# Mutating a nanobody against dihydroneopterin aldolase

A tyrosine, next in sequence to an aspartate, marked a largely helical site on dihydroneopterin aldolase from Candidatus Endolissoclinum faulkneri. All structures and binding outcomes here were computed, with no affinity measurements behind them.

Target: MTEKTHFAEQNDTIESFYTVQISGLVVDFQIGIHNHEQGIRQRVRLDIAIDVSKPKGGFDDDYTRVYCYENIVNSVRALADYGHIRLVETLANRVAKICLTDVRAKRAKVTASKLDVSQDIESVGVKVVHNRHS

Starting nanobody: QVQLVESGGGLVQAGGSLRLSCAASGFSVGGAIGYWYRQAPGKEREWVAAIAGREAITRYADSVKGRFTISRDNAKNTVYLQMNSLKPEDTAVYYCNVIQWDEGDEPSNYWGQGTQVTVSA

Predicted structure:
């Protein structure tokens, strides 16, 4: 069997990625623009997907070679303690920027859903996508 | 000029204590989120503690709870990490990180250069 080889297919120019997913992270945020929302916390569900460059030489079953989702979760929880955020759009954007702090992260997709808006609506929220530009 | 400078690292025997300082210039740490991270040789940078917002709410990694205390002195514009009952596994370079938003989505995100902590058996 002769393998077909194309000069441009040497794969040394192809950048490889994997996605870190944090699904269903519920955090109590101070959020909203209305008077009744001031001084209280509301449940916000976060669903986060982060496209990350693969480490050179692979993962080697070595946790030091992977993007640490625990750092992201802890930073998001600290954001909830930072202060009041008016818009869920702002919250989602700030979470995405946190995810892109590590330069290995190339894209962050963040869905932020307010869970306590109305008893007949399960959630209201936004999804933002942030790409790192070089 | 804007910078964060860590200090207070050093060599200490197990069971000992050290106090790390993270002094900011060119911006205020009051109301920001202050973090301490650490990185041991051959390991990923690990979150250690956070102090957040005007209320100075603190959070800790499980590995340091009860032994480490993060604090902030707004008058000195400094974030601290008091490390008690130190263990050899606490040996690492400790990094200070401060993040804040002034009125938008774009964060100001500052890192210090790190300070070495070495805990001998």
């Amino acid at each position: 069997m002769t393998e077909k080889t194309h000069f441009a297919e040497q794969n040394d120019t192809i950048e490889s990625f994997y996605t870190v997913q944090i699904s269903g992270l519920v955090v109590d945020f101070q959020i909203g623009i209305h008077n009744h929302e001031q001084g209280i916390r509301q449940r916000v569900r976060l669903d986060i997907a982060i496209d990350v460059s693969k480490p050179k030489g692979g993962f080697d079953d070595d946790y030091t070679r992977v993007y640490c989702y625990e750092n992201i979760v802890n930073s998001v929880r600290a954001l909830a303690d930072y202060g009041h955020i008016r818009l869920v759009e702002t919250l989602a954007n700030r979470v995405a920027k946190i995810c892109l702090t590590d330069v290995r992260a190339k894209r962050a997709k963040v869905t932020a859903s307010k869970l306590d808006v109305s008893q007949d609506i399960e959630s209201v929220g936004v999804k933002v996508v942030h790409n790192r530009h070089s | 000029q804007v910078q964060l400078v860590e200090s207070g690292g050093g060599l200490v025997q197990a069971g000992g204590s050290l106090r790390l300082s993270c002094a900011a210039s060119g911006f205020s740490v009051g109301g920001a989120i202050g973090y301490w991270y650490r990185q041991a040789p051959g390991k990923e940078r690990e979150w250690v503690a956070a102090i957040a917002g005007r209320e100075a709410i603190t959070r800790y990694a499980d590995s340091v709870k009860g032994r480490f205390t993060i604090s902030r002195d707004n008058a000195k514009n400094t974030v601290y990490l008091q490390m008690n009952s130190l263990k050899p596994e606490d040996t690492a370079v400790y990094y200070c990180n401060v993040i804040q938003w002034d009125e938008g989505d774009e964060p100001s995100n500052y890192w210090g250069q790190g300070t070495q902590v070495t805990v001998s058996a």

That tyrosine was Y82 (numbering is sequential along each chain, including the nanobody). The nanobody's CDR1 lay against the target's S75, A78 and Y82, CDR2 faced R77 and D81, and CDR3 reached R94, K97 and I98. Each design was made from, and compared with, the best so far, called the reference.

## I57L/Q100N

I57 in CDR2 rested on target D81, and Q100 in CDR3 grazed Y82. Predicted binding was essentially unchanged, so the start remained the reference. Leucine kept the D81 contact, and a new hydrogen bond from N100 to Y82 brought no net gain.

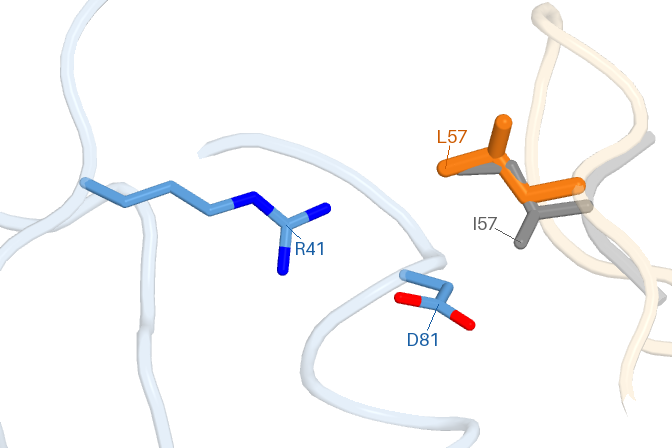
I57L near target R41 and D81, with the old side chain gray, the new one orange and target residues blue. Dashes in these pictures mark polar contacts in a single prediction; the text follows the consensus of the predictions, so the two can differ.

## A32G/G53R

A32 in CDR1 and G53 in CDR2 both brushed target Y82, and G53 also D81. The design was a far poorer predicted binder, with no reliable placement. Arginine may have been too bulky, or glycine may have loosened CDR1.

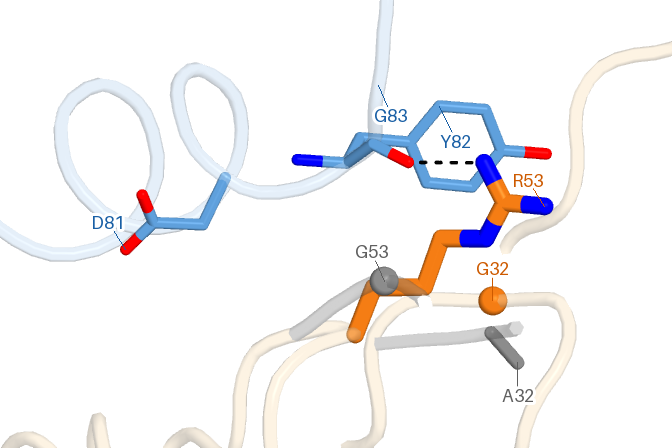
G53R and A32G with target D81, Y82 and G83.

## I33V/A52Y/W101N

I33 in CDR1 lay on target A78 and Y82, and A52 in CDR2 on D81. W101 in CDR3 contacted L79, Y82, R94 and I98, its backbone hydrogen-bonding to Y82. The modelled interface deteriorated severely, leaving no dependable pose. Losing the large ring was a plausible cause, though any of the three could have contributed.

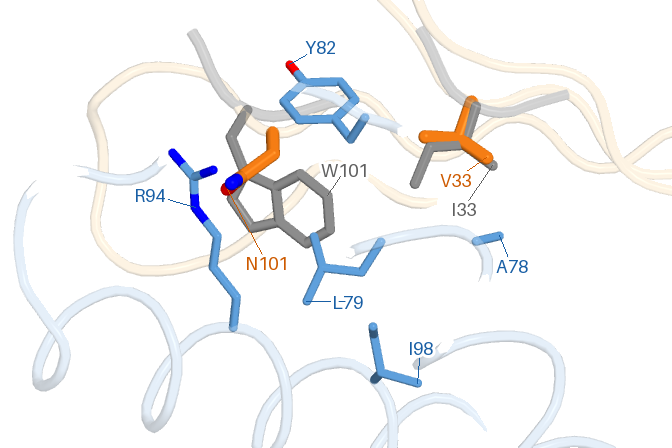
W101N and I33V, laid onto the earlier pose, with target A78, L79, Y82, R94 and I98.

## I99L

I99 in CDR3 had no consistent target contact. The mutation left predicted binding about level and was not kept. Leucine only skimmed target I98, and framework W47 picked up N71, while framework E44 came near the like-charged target D102.

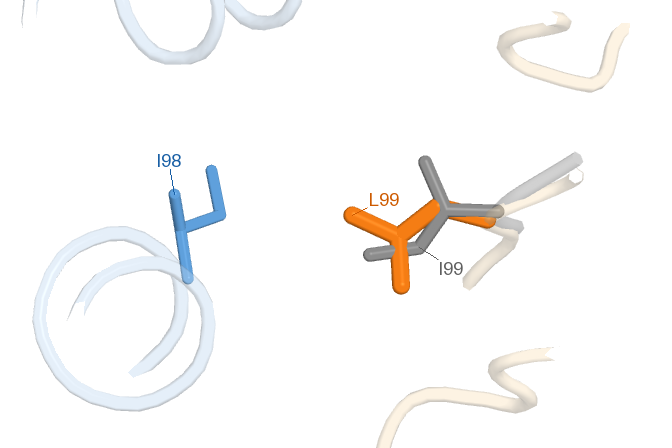
I99L beside target I98.

## I33V/W101R/E106F

Alongside I33 and W101, which both touched target Y82, this design changed CDR3's E106, salt-bridged to K97. It was predicted to bind much worse and could not be placed with confidence. The mutations removed that bridge and put a positive charge near target R94, either of which could have been costly.

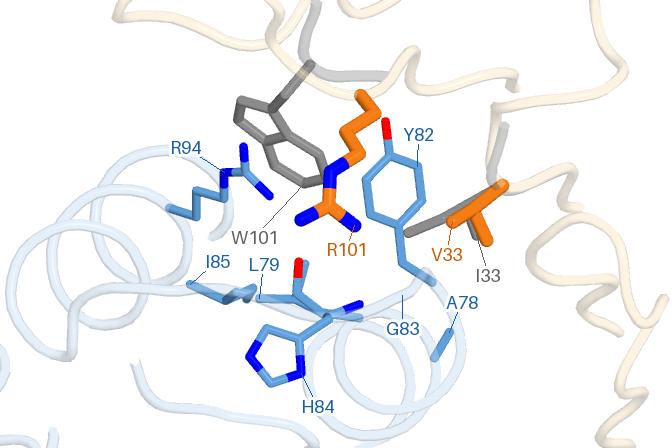
W101R and I33V, laid onto the earlier pose, with target A78, L79, Y82 and R94.

## I57T

I57 leaned its hydrocarbon side chain on target D81. Threonine was predicted to boost binding, and this became the reference. The D81 contact stayed, binder I33 gained L79, and binder R59 added a hydrogen bond to the R77 backbone. Since leucine had shown no benefit, a smaller, more polar group probably suited this charged neighborhood.

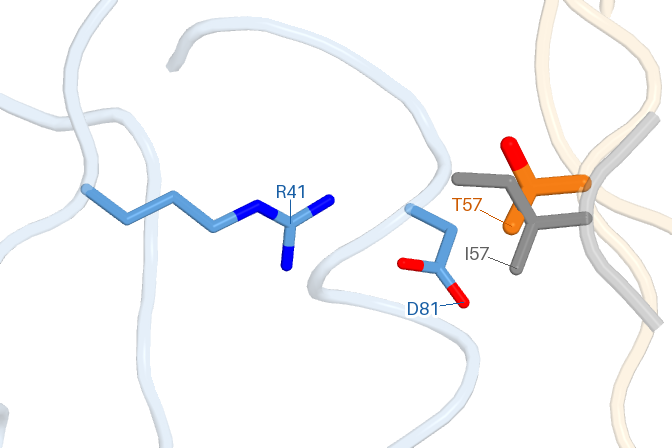
I57T near target R41 and D81.

## A32S/W101F/P107L

A32 grazed target Y82, W101 sat among L79, Y82, R94 and I98, and P107 in CDR3 lay on K97. The modelled interface improved, and all three were carried forward. F101 kept the backbone hydrogen bond and packed against Y82, R94, K97 and I98, while L107 stayed on K97.

Nearby, binder I99 reached I98, and D105 traded N93 for a salt bridge to R94 and a backbone hydrogen bond to K97. E106 lost its salt bridge. A smaller ring and the removal of proline may have let CDR3 settle better.

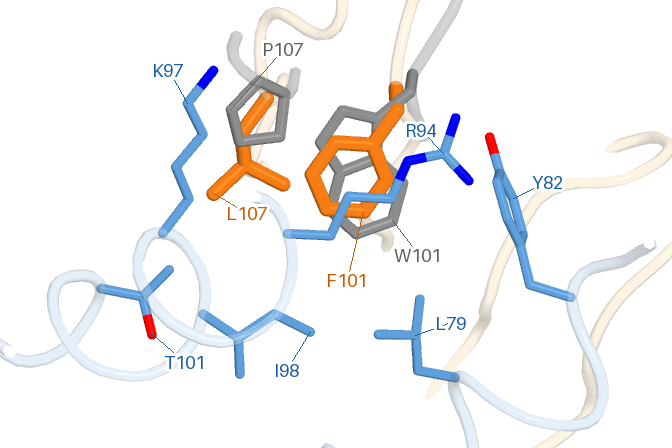
W101F and P107L with target L79, Y82, R94, K97, I98 and T101.

## S32A

S32 made only glancing contact with target Y82. Restoring alanine made no appreciable difference to predicted binding, and the reference kept serine. The contact stayed marginal, suggesting that the preceding gain came from W101F, P107L or both.

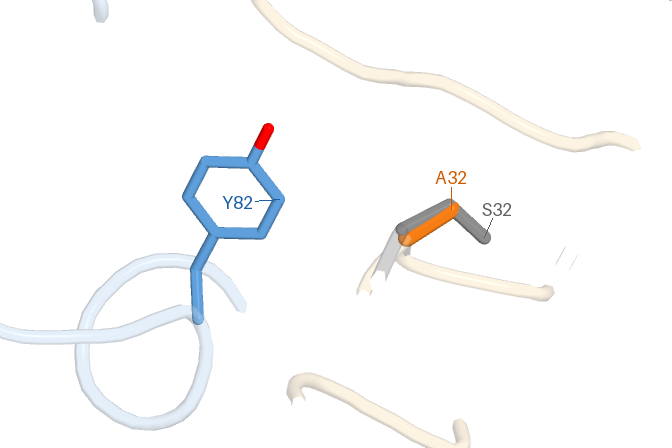
S32A beside target Y82.

## R54K/R59K

In CDR2, R54 brushed target Y82. R59, though near the like-charged R41, salt-bridged D81, packed on R77 and hydrogen-bonded to its backbone. The lysine pair was predicted to bind worse. K54 lost steady contact, and K59 kept only the salt bridge. Charge alone apparently could not replace arginine's flat, multiply hydrogen-bonding tip, although R54K may have shared the blame.

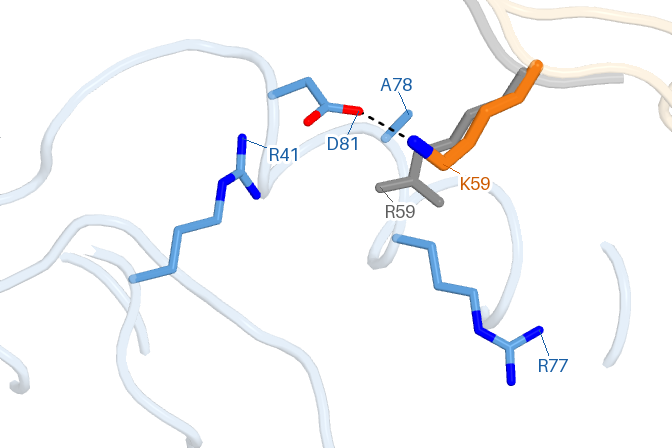
R59K with target R41, R77, A78 and D81.

## A52V/G53L

A52 sat against target D81, with G53 just reaching D81 and Y82. Enlarging both was expected to hurt substantially. V52 added A78, but L53 found no steady partner. In CDR1, I33 lost L79, and Y35 lost A78 and its bond to the S75 backbone. Despite new contacts elsewhere, the extra bulk seemed to disturb the fit.

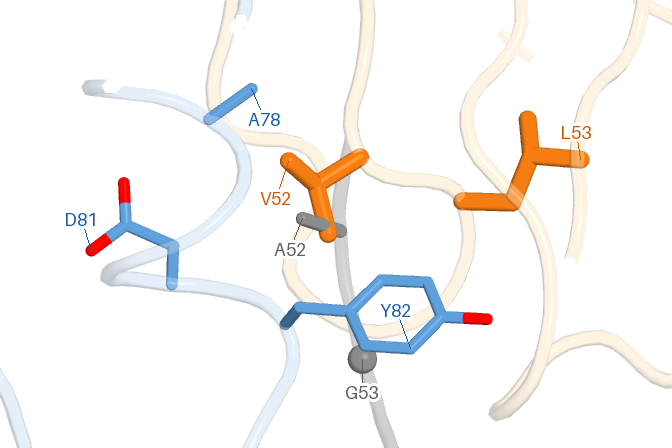
A52V and G53L with target A78, D81 and Y82.

## R59D

R59 linked target R77 and D81. Reversing its charge was predicted to diminish binding sharply. Aspartate held no steady contact, and recovery of the salt bridge from binder E106 to K97 did not compensate. The short acid was probably unable to reach R77 and repelled by D81.

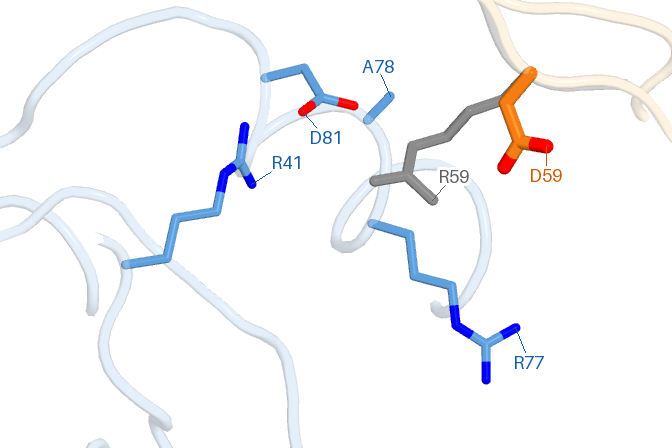
R59D with target R41, R77, A78 and D81.

## I33Y/D105L

I33 nestled against target A78, L79 and Y82, while D105 held R94 and K97. The result was a much poorer predicted binder without a trustworthy pose. Tyrosine may have overfilled the space, and leucine could not pair with R94; the two effects were not separable.

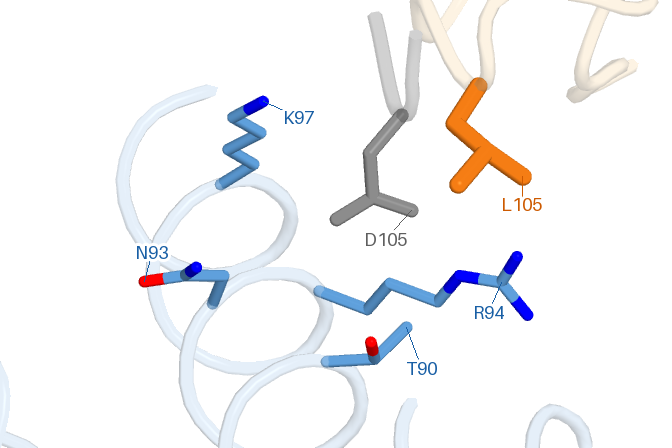
D105L, laid onto the earlier pose, with target T90, N93, R94 and K97.

## F101E

F101 was surrounded by target Y82, R94, K97 and I98. Glutamate was predicted to bind far worse, and no convincing complex emerged. Despite the two basic neighbors, this spot evidently favored a nonpolar ring, perhaps because arginine and lysine also offer long hydrocarbon stems for packing.

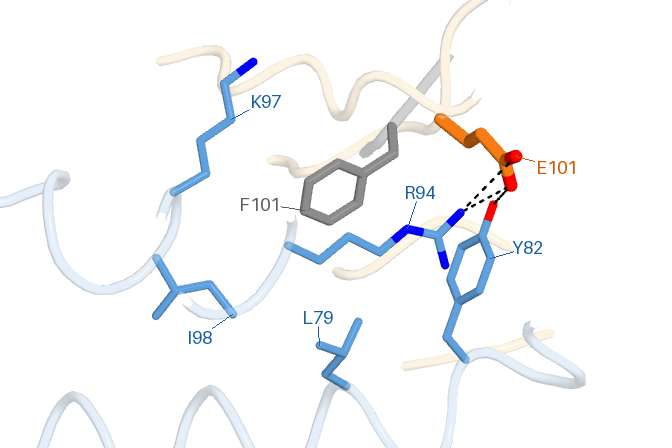
F101E with target L79, Y82, R94, K97 and I98.

## I33L/A52Y/Q100F

I33 contacted target A78, L79 and Y82, A52 met D81, and Q100 skimmed Y82. The modelled interface deteriorated greatly. Y52 lay on N74 and A78 instead, L33 and F100 made only faint contacts, and binder Y35 lost S75 and A78. Binder L107 gained I98 and T101, but the large ring at 52 may have pushed CDR1 off the helix.

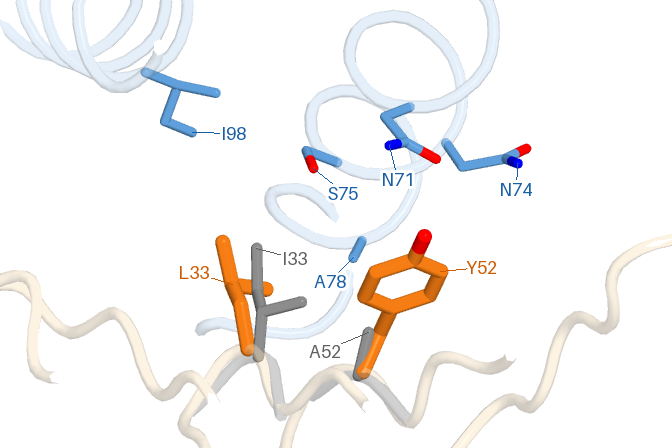
A52Y and I33L, with the old binder laid onto the new pose, near target N71, N74, S75, A78 and I98.

## Y35T/I99M

Y35 packed on target S75 and A78 and hydrogen-bonded to the S75 backbone; I99 rested on I98. This design was a better predicted binder and became the reference. T35 had no steady contact, framework Y37 lost a hydrogen bond to S75, and M99 stayed on I98. The contacts did not explain the gain, and neither mutation was tested alone.

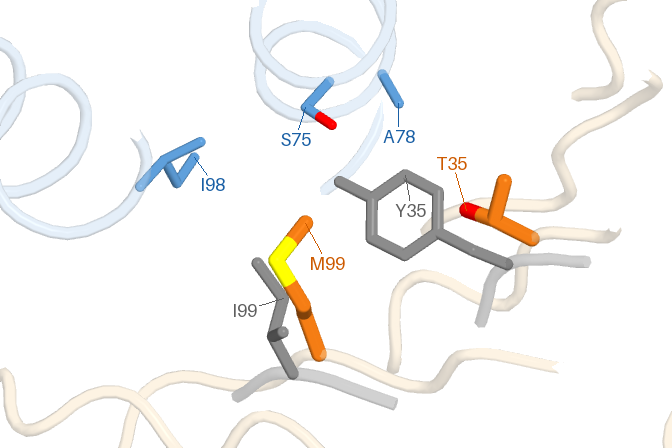
I99M and Y35T with target S75, A78 and I98.

## R59Y/M99F/F101Q

R59 gripped target R77 and D81, M99 touched I98, and F101 lay among L79, Y82, R94 and I98. Together the mutations were expected to hurt badly. The pose shifted, and binder A52 and T57 left D81. Y59 hydrogen-bonded to D81, Q101 to R94, and F99 spread over K97, I98 and T101. These contacts probably could not replace the lost salt bridge and the ring at 101.

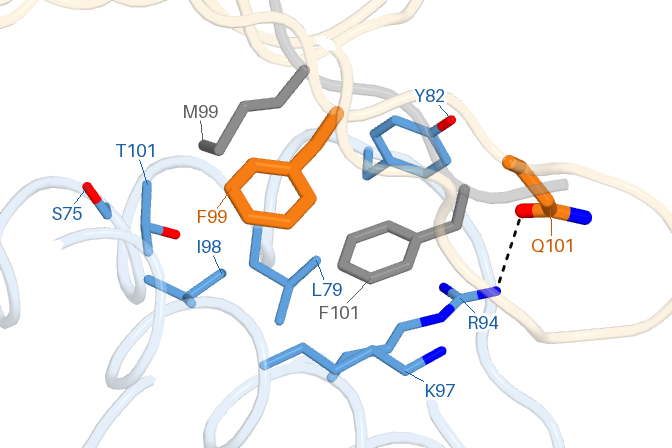
F101Q and M99F with target L79, Y82, R94, K97, I98 and T101.

## What the target wants

The best design carried A32S/Y35T/I57T/I99M/W101F/P107L. It was predicted to bind far better than the start, with a confidently modelled interface.

Final nanobody: QVQLVESGGGLVQAGGSLRLSCAASGFSVGGSIGTWYRQAPGKEREWVAAIAGREATTRYADSVKGRFTISRDNAKNTVYLQMNSLKPEDTAVYYCNVMQFDEGDELSNYWGQGTQVTVSA

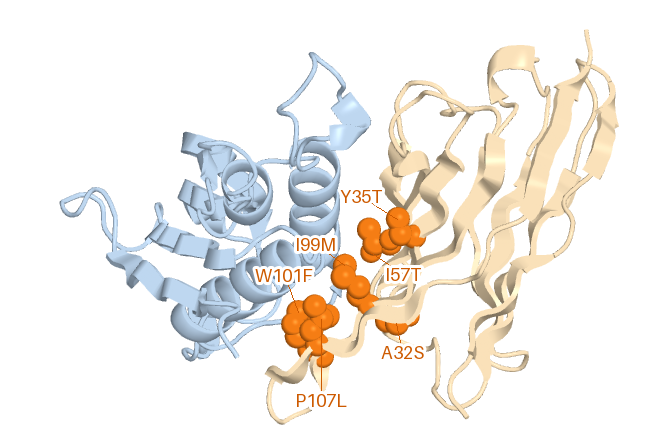
The final complex, with the target pale blue, the binder pale orange and side chains that differ from the start as orange spheres.

The predictions favored two anchors on the binder: an aromatic ring at 101, among target L79, Y82, R94 and I98, and arginine at 59, spanning R77 and D81. Around them they favored a small polar residue at 57 and, in combined mutations, leucine at 107 and methionine at 99 with threonine at 35. Binder I33, on target A78, L79 and Y82, and D105, paired with R94, were best retained, though neither was changed alone. Position 32 accepted alanine or serine.

The changes to avoid, by these predictions, were polar or charged side chains at 101, replacement of R59 (most clearly by an acid), and bulk at 52 or 53, which accompanied large losses whenever it was tried.